Interviewer: The target is a DUF5071 domain-containing protein from Bacteroidota.

Target sequence: MQPQLPKHKGDLEAIADLKNYSYEQVKPIVPELLTWLQDLNWPVAGPIALYLQSIAKHITDDIIAILRGQDEVWKYWLVLVFGTNATAPIDPKLLAEFKRIATQPTKAEIAEETQELALEVIKKTKT

Starting minibinder sequence: GGEEALKELAKLAEEKRKEMEAQGPKVNPFGVIHPSSLLLDVLAEIAEERLDLFIDVVKELPPQQKKRLIVTLKADGKPEELIEIVKSQ

Predicted starting complex, target first:
Amino acid sequence: MQPQLPKHKGDLEAIADLKNYSYEQVKPIVPELLTWLQDLNWPVAGPIALYLQSIAKHITDDIIAILRGQDEVWKYWLVLVFGTNATAPIDPKLLAEFKRIATQPTKAEIAEETQELALEVIKKTKT
Amino acid sequence: GGEEALKELAKLAEEKRKEMEAQGPKVNPFGVIHPSSLLLDVLAEIAEERLDLFIDVVKELPPQQKKRLIVTLKADGKPEELIEIVKSQ
């Protein structure tokens, strides 16, 4: 069986078995899986986010690419999922990007409250 | 006009927000509802039934929100014709 992508925001059936795949099995589709985190209001986004947390150490560069992009709401969700709600120690490269958002935010990062989330990440990692 | 359309959309989004709160964390394990993305989700969901409202709201959207609406329409599986309407406004 190969991992599948949702066909639409509510396609929970397509990803029902996602949690059973290793990083090596999902590696080709990680960028597409991350696109489903553009809005955690979408039904598929929560389960996909929980799965991606379990392989976060392998996908640091994919996450950083989005954090440096232009989709400000997508950035907010990624800081929430992989920073504020991280389930394992955060890769130093990713933590550095969260620190940049916390201390040198763009106007858009302030407006979308992404800086606020990044500040919480810094606070949590120091305790 | 545009102001009335935004007001009507805001009312629909509030109704959707209440429905989502009633469903609880089963759907959203992180428990966060982002208001601006909810508004666009609702707009995309009603677009075919309320095309007049859709067009009126789209005319009022800044470019960044139009780009986000296109993402939302694609994620919702909506016809390409709706995406072309957004691009044309």

Designer: All structures and binding outcomes here are computed predictions, not measurements.

Interviewer: The first trial is Ala75Asp, in the binder's fourth helix. The alanine rests against target Trp36 and Trp42 and makes a backbone hydrogen bond with target Lys9. How does binding shift, if at all?

Designer: It is predicted to shift downward, with no reliable bound arrangement. A charge probably sits poorly against two tryptophans. The starting design remains the parent.

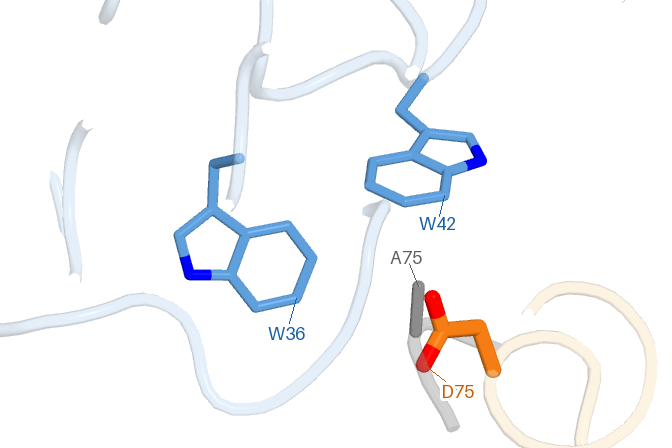
Ala75Asp beside target Trp36 and Trp42, with the old side chain gray, the new one orange and target residues blue. Throughout, dashed lines are the polar contacts of just the one model drawn; only those that persist from model to model count as bonds in the text.

Interviewer: Binder Glu45, in the second helix, forms a salt bridge with target Lys9, and binder Val71, in the fourth, touches target Trp42. Is binding enhanced by Glu45Lys+Val71Met?

Designer: No, predicted binding is diminished, and the pose is uncertain. Lysine may repel Lys9, or methionine may crowd Trp42. The parent stays.

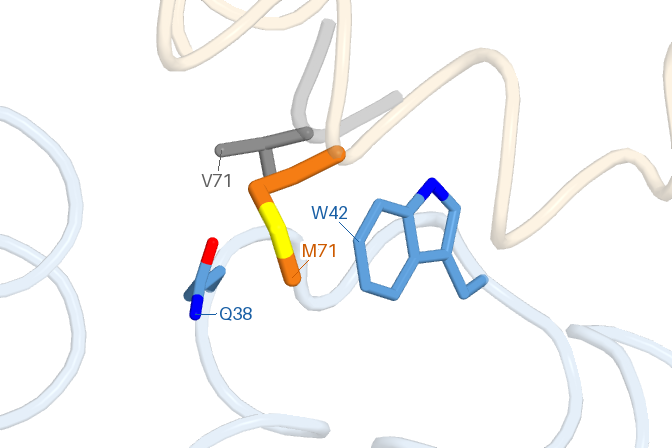
Val71Met with target Gln38 and Trp42.

Interviewer: Would you expect Phe30Leu+Asp76Glu to destabilise the complex? Phe30, in the binder's loop, lies against target Leu40, Ala49, Leu50, Gln53, Val81 and Asn85. Binder Asp76, in the fourth helix, pairs with target Lys9.

Designer: Yes, the complex is likely destabilised, with no dependable pose, so both are dropped. Leucine may underfill the ring's pocket, or the longer acid may misplace its charge.

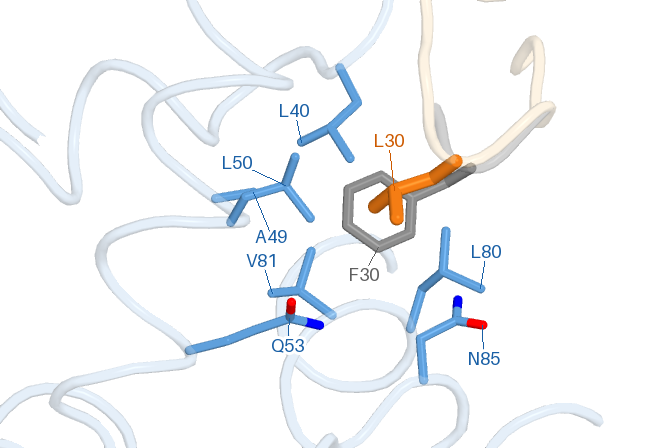
Phe30Leu among target Leu40, Ala49, Leu50, Gln53, Val81 and Asn85.

Interviewer: Val32, in the same loop, contacts target Trp77 and Leu80. Does Val32Arg make the association less stable?

Designer: No, the modelled association becomes more stable, and this is the new parent. Arginine keeps the Leu80 contact and forms a salt bridge with target Glu120. It seems to supply both a greasy stem and a far-reaching polar tip.

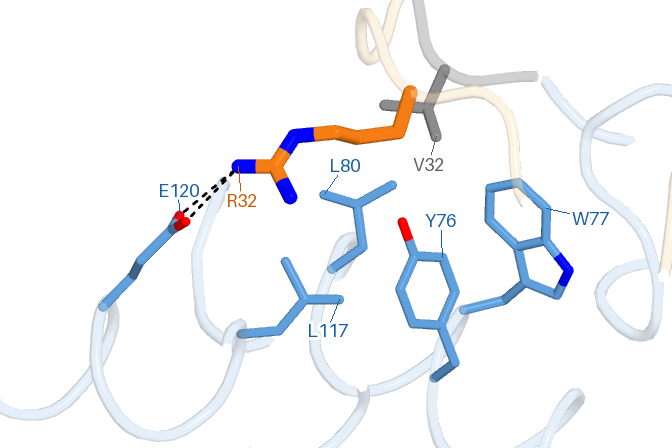
Val32Arg with target Trp77, Leu80 and Glu120.

Interviewer: Binder Asp41, in the second helix, hydrogen-bonds to target Asn41 and Trp42 but lies near the like-charged target Asp39. Binder Ala75 still meets the two tryptophans. Would Asp41Glu+Ala75Gly disrupt binding?

Designer: Yes, predicted binding is severely disrupted, so the parent stands. Glutamate reaches target Lys9 but loses both hydrogen bonds and remains near Asp39, while binder Glu45 loses its bridge to Lys9. Glycine keeps the backbone bond but gives up the tryptophan packing. Either replacement could be responsible.

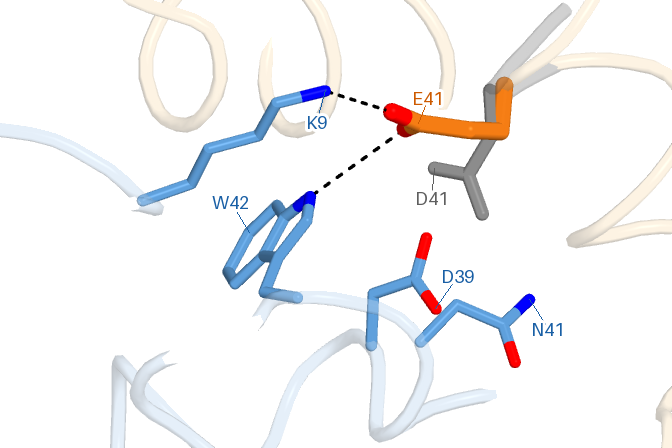
Asp41Glu with target Lys9, Asp39, Asn41 and Trp42.

Interviewer: Gly31, in the binder's loop, has no steady target contact. What's the verdict on Gly31Arg?

Designer: Indifferent: no real predicted change, and it isn't kept. Arginine only grazes target Asn41. The loop gains hydrogen bonds to target Leu40 and Asn41, but binder Asp41 loses both of its own, so the effects may cancel.

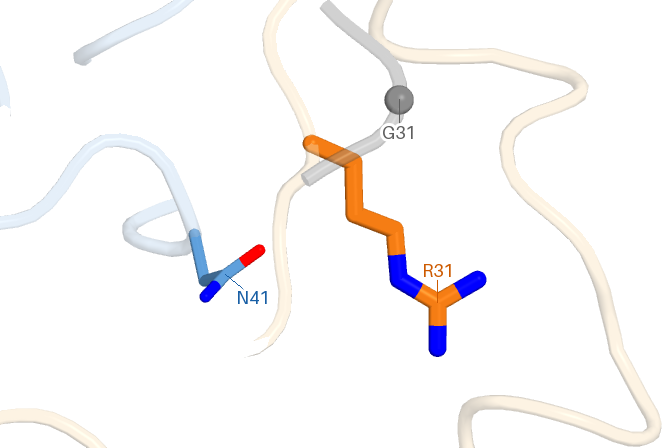
Gly31Arg near target Asn41.

Interviewer: Binder Arg32 engages target Leu80 and Glu120. His34, also in the loop, touches target Val73, Tyr76 and Trp77 and hydrogen-bonds to target Glu112. How does binding shift with Arg32Tyr+His34Tyr?

Designer: Sharply downward in the prediction, so we keep the parent. Neither tyrosine holds a steady contact. Two bulky rings may be too much for this stretch of loop.

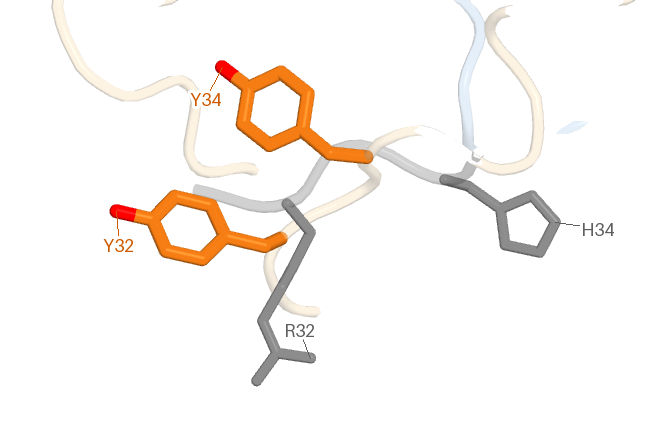
His34Tyr and Arg32Tyr, with the old binder laid onto the new pose and no target residue near enough to draw.

Interviewer: Is binding enhanced by Arg32Phe+Glu45Leu? The old residues form salt bridges with target Glu120 and Lys9, respectively.

Designer: No, computed binding is greatly diminished, and the pair is discarded. Phenylalanine still touches target Leu80, but leucine finds no partner. Both bridges vanish, as does binder His34's bond to the target Glu112 side chain. Binder Asp41 picks up Lys9, apparently without making up the loss.

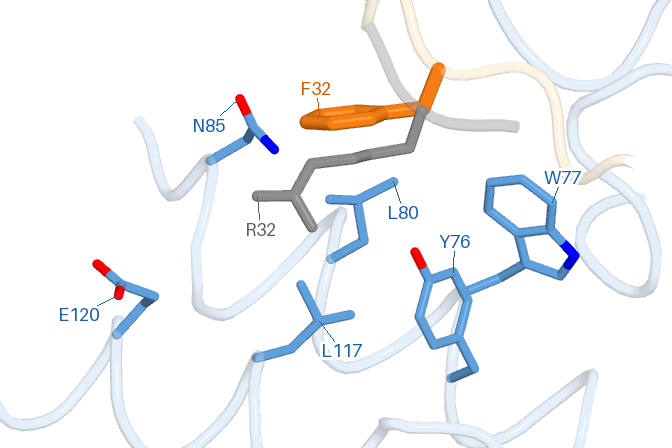
Arg32Phe with target Tyr76, Trp77, Leu80 and Glu120.

Interviewer: Arg68, in the binder's fourth helix, leans on target Val73. Would you expect Arg68Met to destabilise the complex?

Designer: Yes, it is likely destabilised, so arginine stays. Methionine loses Val73 and merely brushes target Gln38 and Asp71. A positive charge probably suits that neighbourhood, since arginine pairs with Asp71 in the starting design.

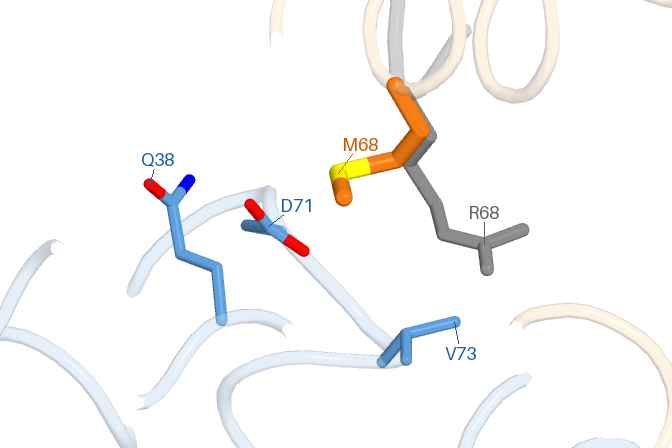
Arg68Met with target Gln38, Asp71 and Val73.

Interviewer: Met20, in the binder's first helix, touches target Asn41. Does Met20His make the association less stable?

Designer: Yes, much less stable by prediction, and methionine stays. Histidine still touches Asn41, so the contacts don't explain the drop.

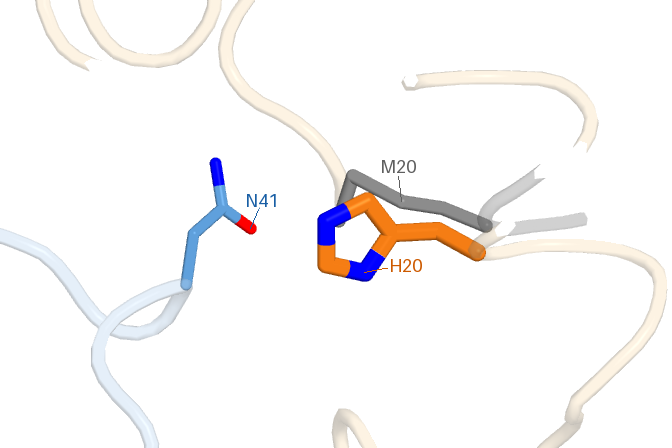
Met20His beside target Asn41.

Interviewer: Would Pro29Leu+Gln64Asn disrupt binding? Pro29, in the binder's loop, skims target Gly46. Binder Gln64, in the fourth helix, hydrogen-bonds to the backbone of target Gln70.

Designer: No, predicted binding looks undisturbed, and the parent is retained. Leucine settles against target Gly46 and Leu50, while the shorter asparagine loses the hydrogen bond. They may offset each other, or neither may matter much.

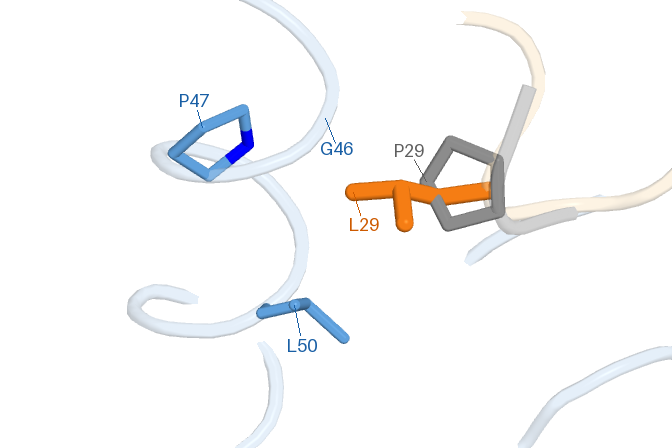
Pro29Leu with target Gly46, Pro47 and Leu50.

Interviewer: What's the verdict on Ala75Trp, where alanine meets target Trp36, Trp42 and the Lys9 backbone?

Designer: Unfavorable: much weaker predicted binding, so alanine stays. The new ring touches both tryptophans, but the backbone bond to Lys9 disappears. Its bulk probably holds the helix away. Taken with Ala75Asp, this suggests a site for something small and nonpolar.

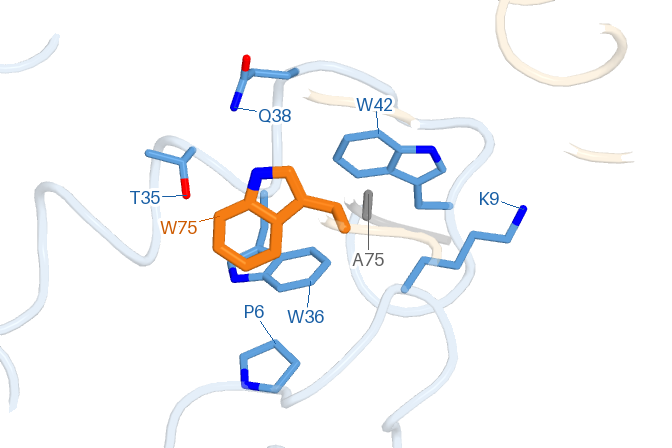
Ala75Trp with target Lys9, Trp36 and Trp42.

Interviewer: How does binding shift with Arg32Tyr alone, replacing the residue that contacts target Leu80 and Glu120?

Designer: Predicted binding shifts far downward, and arginine remains. Tyrosine lies against target Tyr76, Trp77 and Leu80 but forms no salt bridge. Extra aromatic packing seems a poor substitute for arginine's reach and charge.

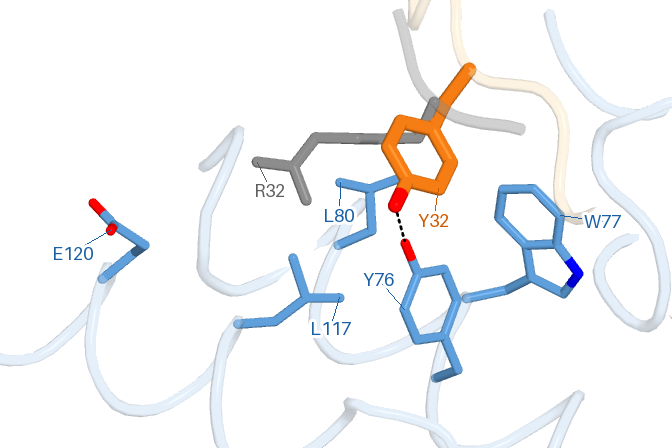
Arg32Tyr with target Tyr76, Trp77, Leu80 and Glu120.

Interviewer: Is binding enhanced by His34Arg+Asp41Ala? The histidine hydrogen-bonds to target Glu112. The aspartate bonds to target Asn41 and Trp42, close to target Asp39.

Designer: Yes, predicted binding is enhanced, and this becomes the parent. Arg34 forms a salt bridge with Glu112 while keeping the bond to its backbone and the packing on target Tyr76 and Trp77. Ala41 makes no steady contact but removes a like charge near Asp39. Either could explain the gain.

The loop also picks up hydrogen bonds, from binder Asn28 to target Leu40 and from the binder Arg32 backbone to target Asn41. Binder Arg32 and Glu45 lose their salt bridges, so those appear dispensable here.

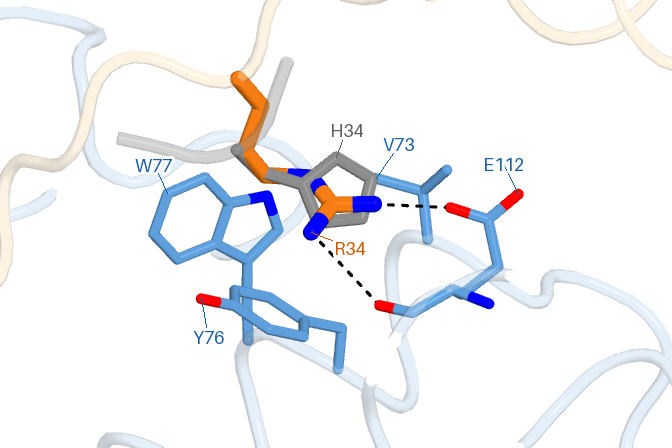
His34Arg with target Val73, Tyr76, Trp77 and Glu112.

Interviewer: Gln23, in the binder's first helix, has no lasting target contact. Would you expect Gln23Glu to destabilise the complex?

Designer: No, stability likely stays the same, as does the parent. Glutamate makes no contact either, so its charge probably has little to act on.

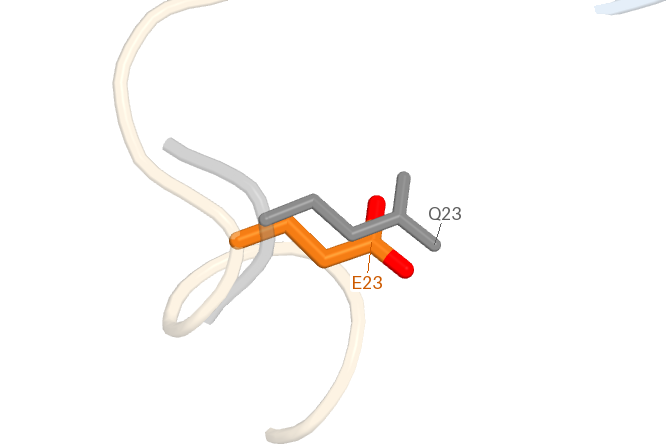
Gln23Glu, with no target residue near enough to draw.

Interviewer: Binder Val71 now rests on target Gln38 and Trp42. Does Val71Thr make the association less stable?

Designer: No, computed stability is about the same, and valine stays. Threonine touches both more lightly, while binder Ala75 gains contact with target Trp36. Its similar branched shape probably makes it tolerable.

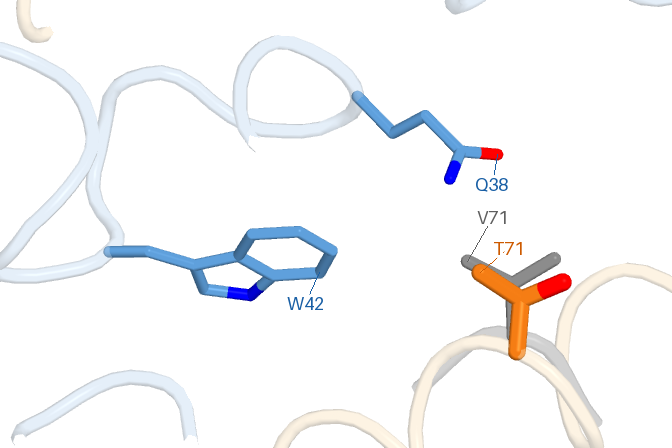
Val71Thr with target Gln38 and Trp42.

Interviewer: Would Arg34Lys+Ser37Met disrupt binding? Binder Arg34 pairs with target Glu112, and Ser37, in the binder's second helix, grazes target Asp39 and Val73.

Designer: No, modelled binding looks undisturbed, and the parent carries on. Lysine reproduces arginine's contacts, suggesting that either long, positive side chain serves. Methionine presses against Asp39 and Val73 without evident benefit.

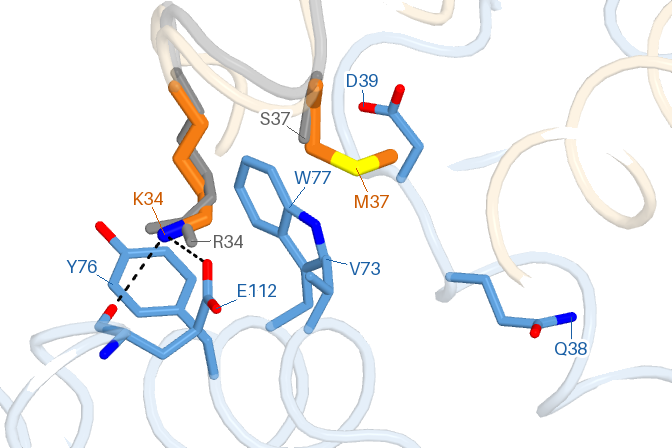
Arg34Lys and Ser37Met with target Asp39, Val73, Tyr76, Trp77 and Glu112.

Interviewer: Binder Arg32 now hydrogen-bonds to target Tyr76 and, through its backbone, to target Asn41, while lying against target Trp77 and Leu80. What's the verdict on Arg32Leu?

Designer: Unfavorable: far weaker predicted binding, so it is set aside. Leucine loses both hydrogen bonds and only skims Asn41, Tyr76 and Trp77. Arginine's value therefore seems to lie in length and a polar tip, beyond any particular salt bridge.

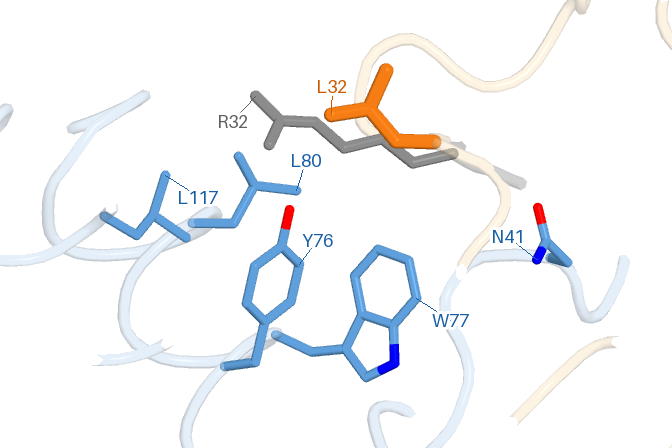
Arg32Leu with target Asn41, Tyr76, Trp77 and Leu80.

Interviewer: In the current parent, Gly31 lightly touches target Leu40 and Asn41. How does binding shift with Gly31Arg here?

Designer: It is predicted to shift upward, making this the new parent. Arginine only brushes Asn41, so the contacts don't account for the gain. The same replacement was neutral earlier, when binder Asp41 still had hydrogen bonds to lose, which may be the difference.

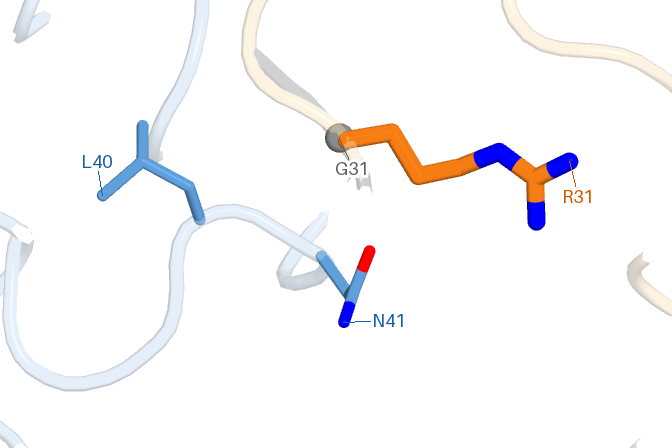
Gly31Arg with target Leu40 and Asn41.

Interviewer: Which design is best overall?

Designer: That one, carrying Gly31Arg+Val32Arg+His34Arg+Asp41Ala. It is predicted to bind far better than the start, with a confidently modelled interface.

Its sequence is: GGEEALKELAKLAEEKRKEMEAQGPKVNPFRRIRPSSLLLAVLAEIAEERLDLFIDVVKELPPQQKKRLIVTLKADGKPEELIEIVKSQ

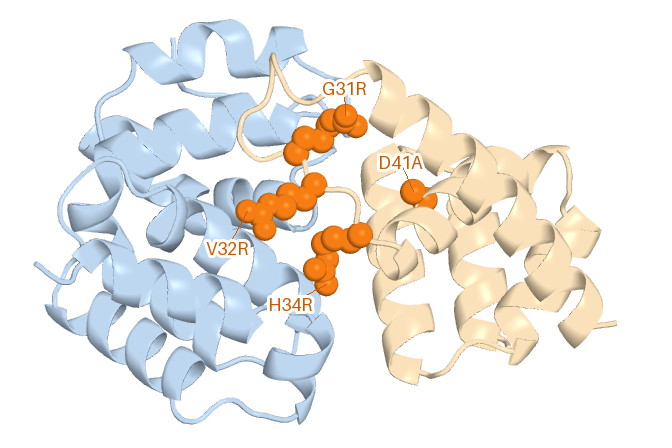
The whole final complex, with the target pale blue, the binder pale orange and side chains that differ from the start as orange spheres.

Interviewer: What does this target want from a binder?

Designer: The predictions favor a loop and a helix working together. In the loop, binder Phe30 fills the largely nonpolar pocket around target Leu40, Leu50 and Val81, though it was never replaced alone. Position 32 favors arginine, lying along target Trp77 and Leu80 and bonding to target Tyr76. Position 34 suits arginine or lysine, facing target Glu112. Arginine at 31 helps only in the later setting.

On the fourth helix, they favor Arg68 near target Asp71 and Val73, valine or threonine at 71, and a small Ala75 against target Trp42, with Asp76 pairing with target Lys9. Binder Met20 is worth keeping over histidine, and position 41 can do without an acid near target Asp39.

The predictions argue against aromatics or leucine at 32, against an acid or a bulky ring at 75, and against trading Arg68 for methionine. Added packing does not reliably help, especially when it costs a hydrogen bond or salt bridge.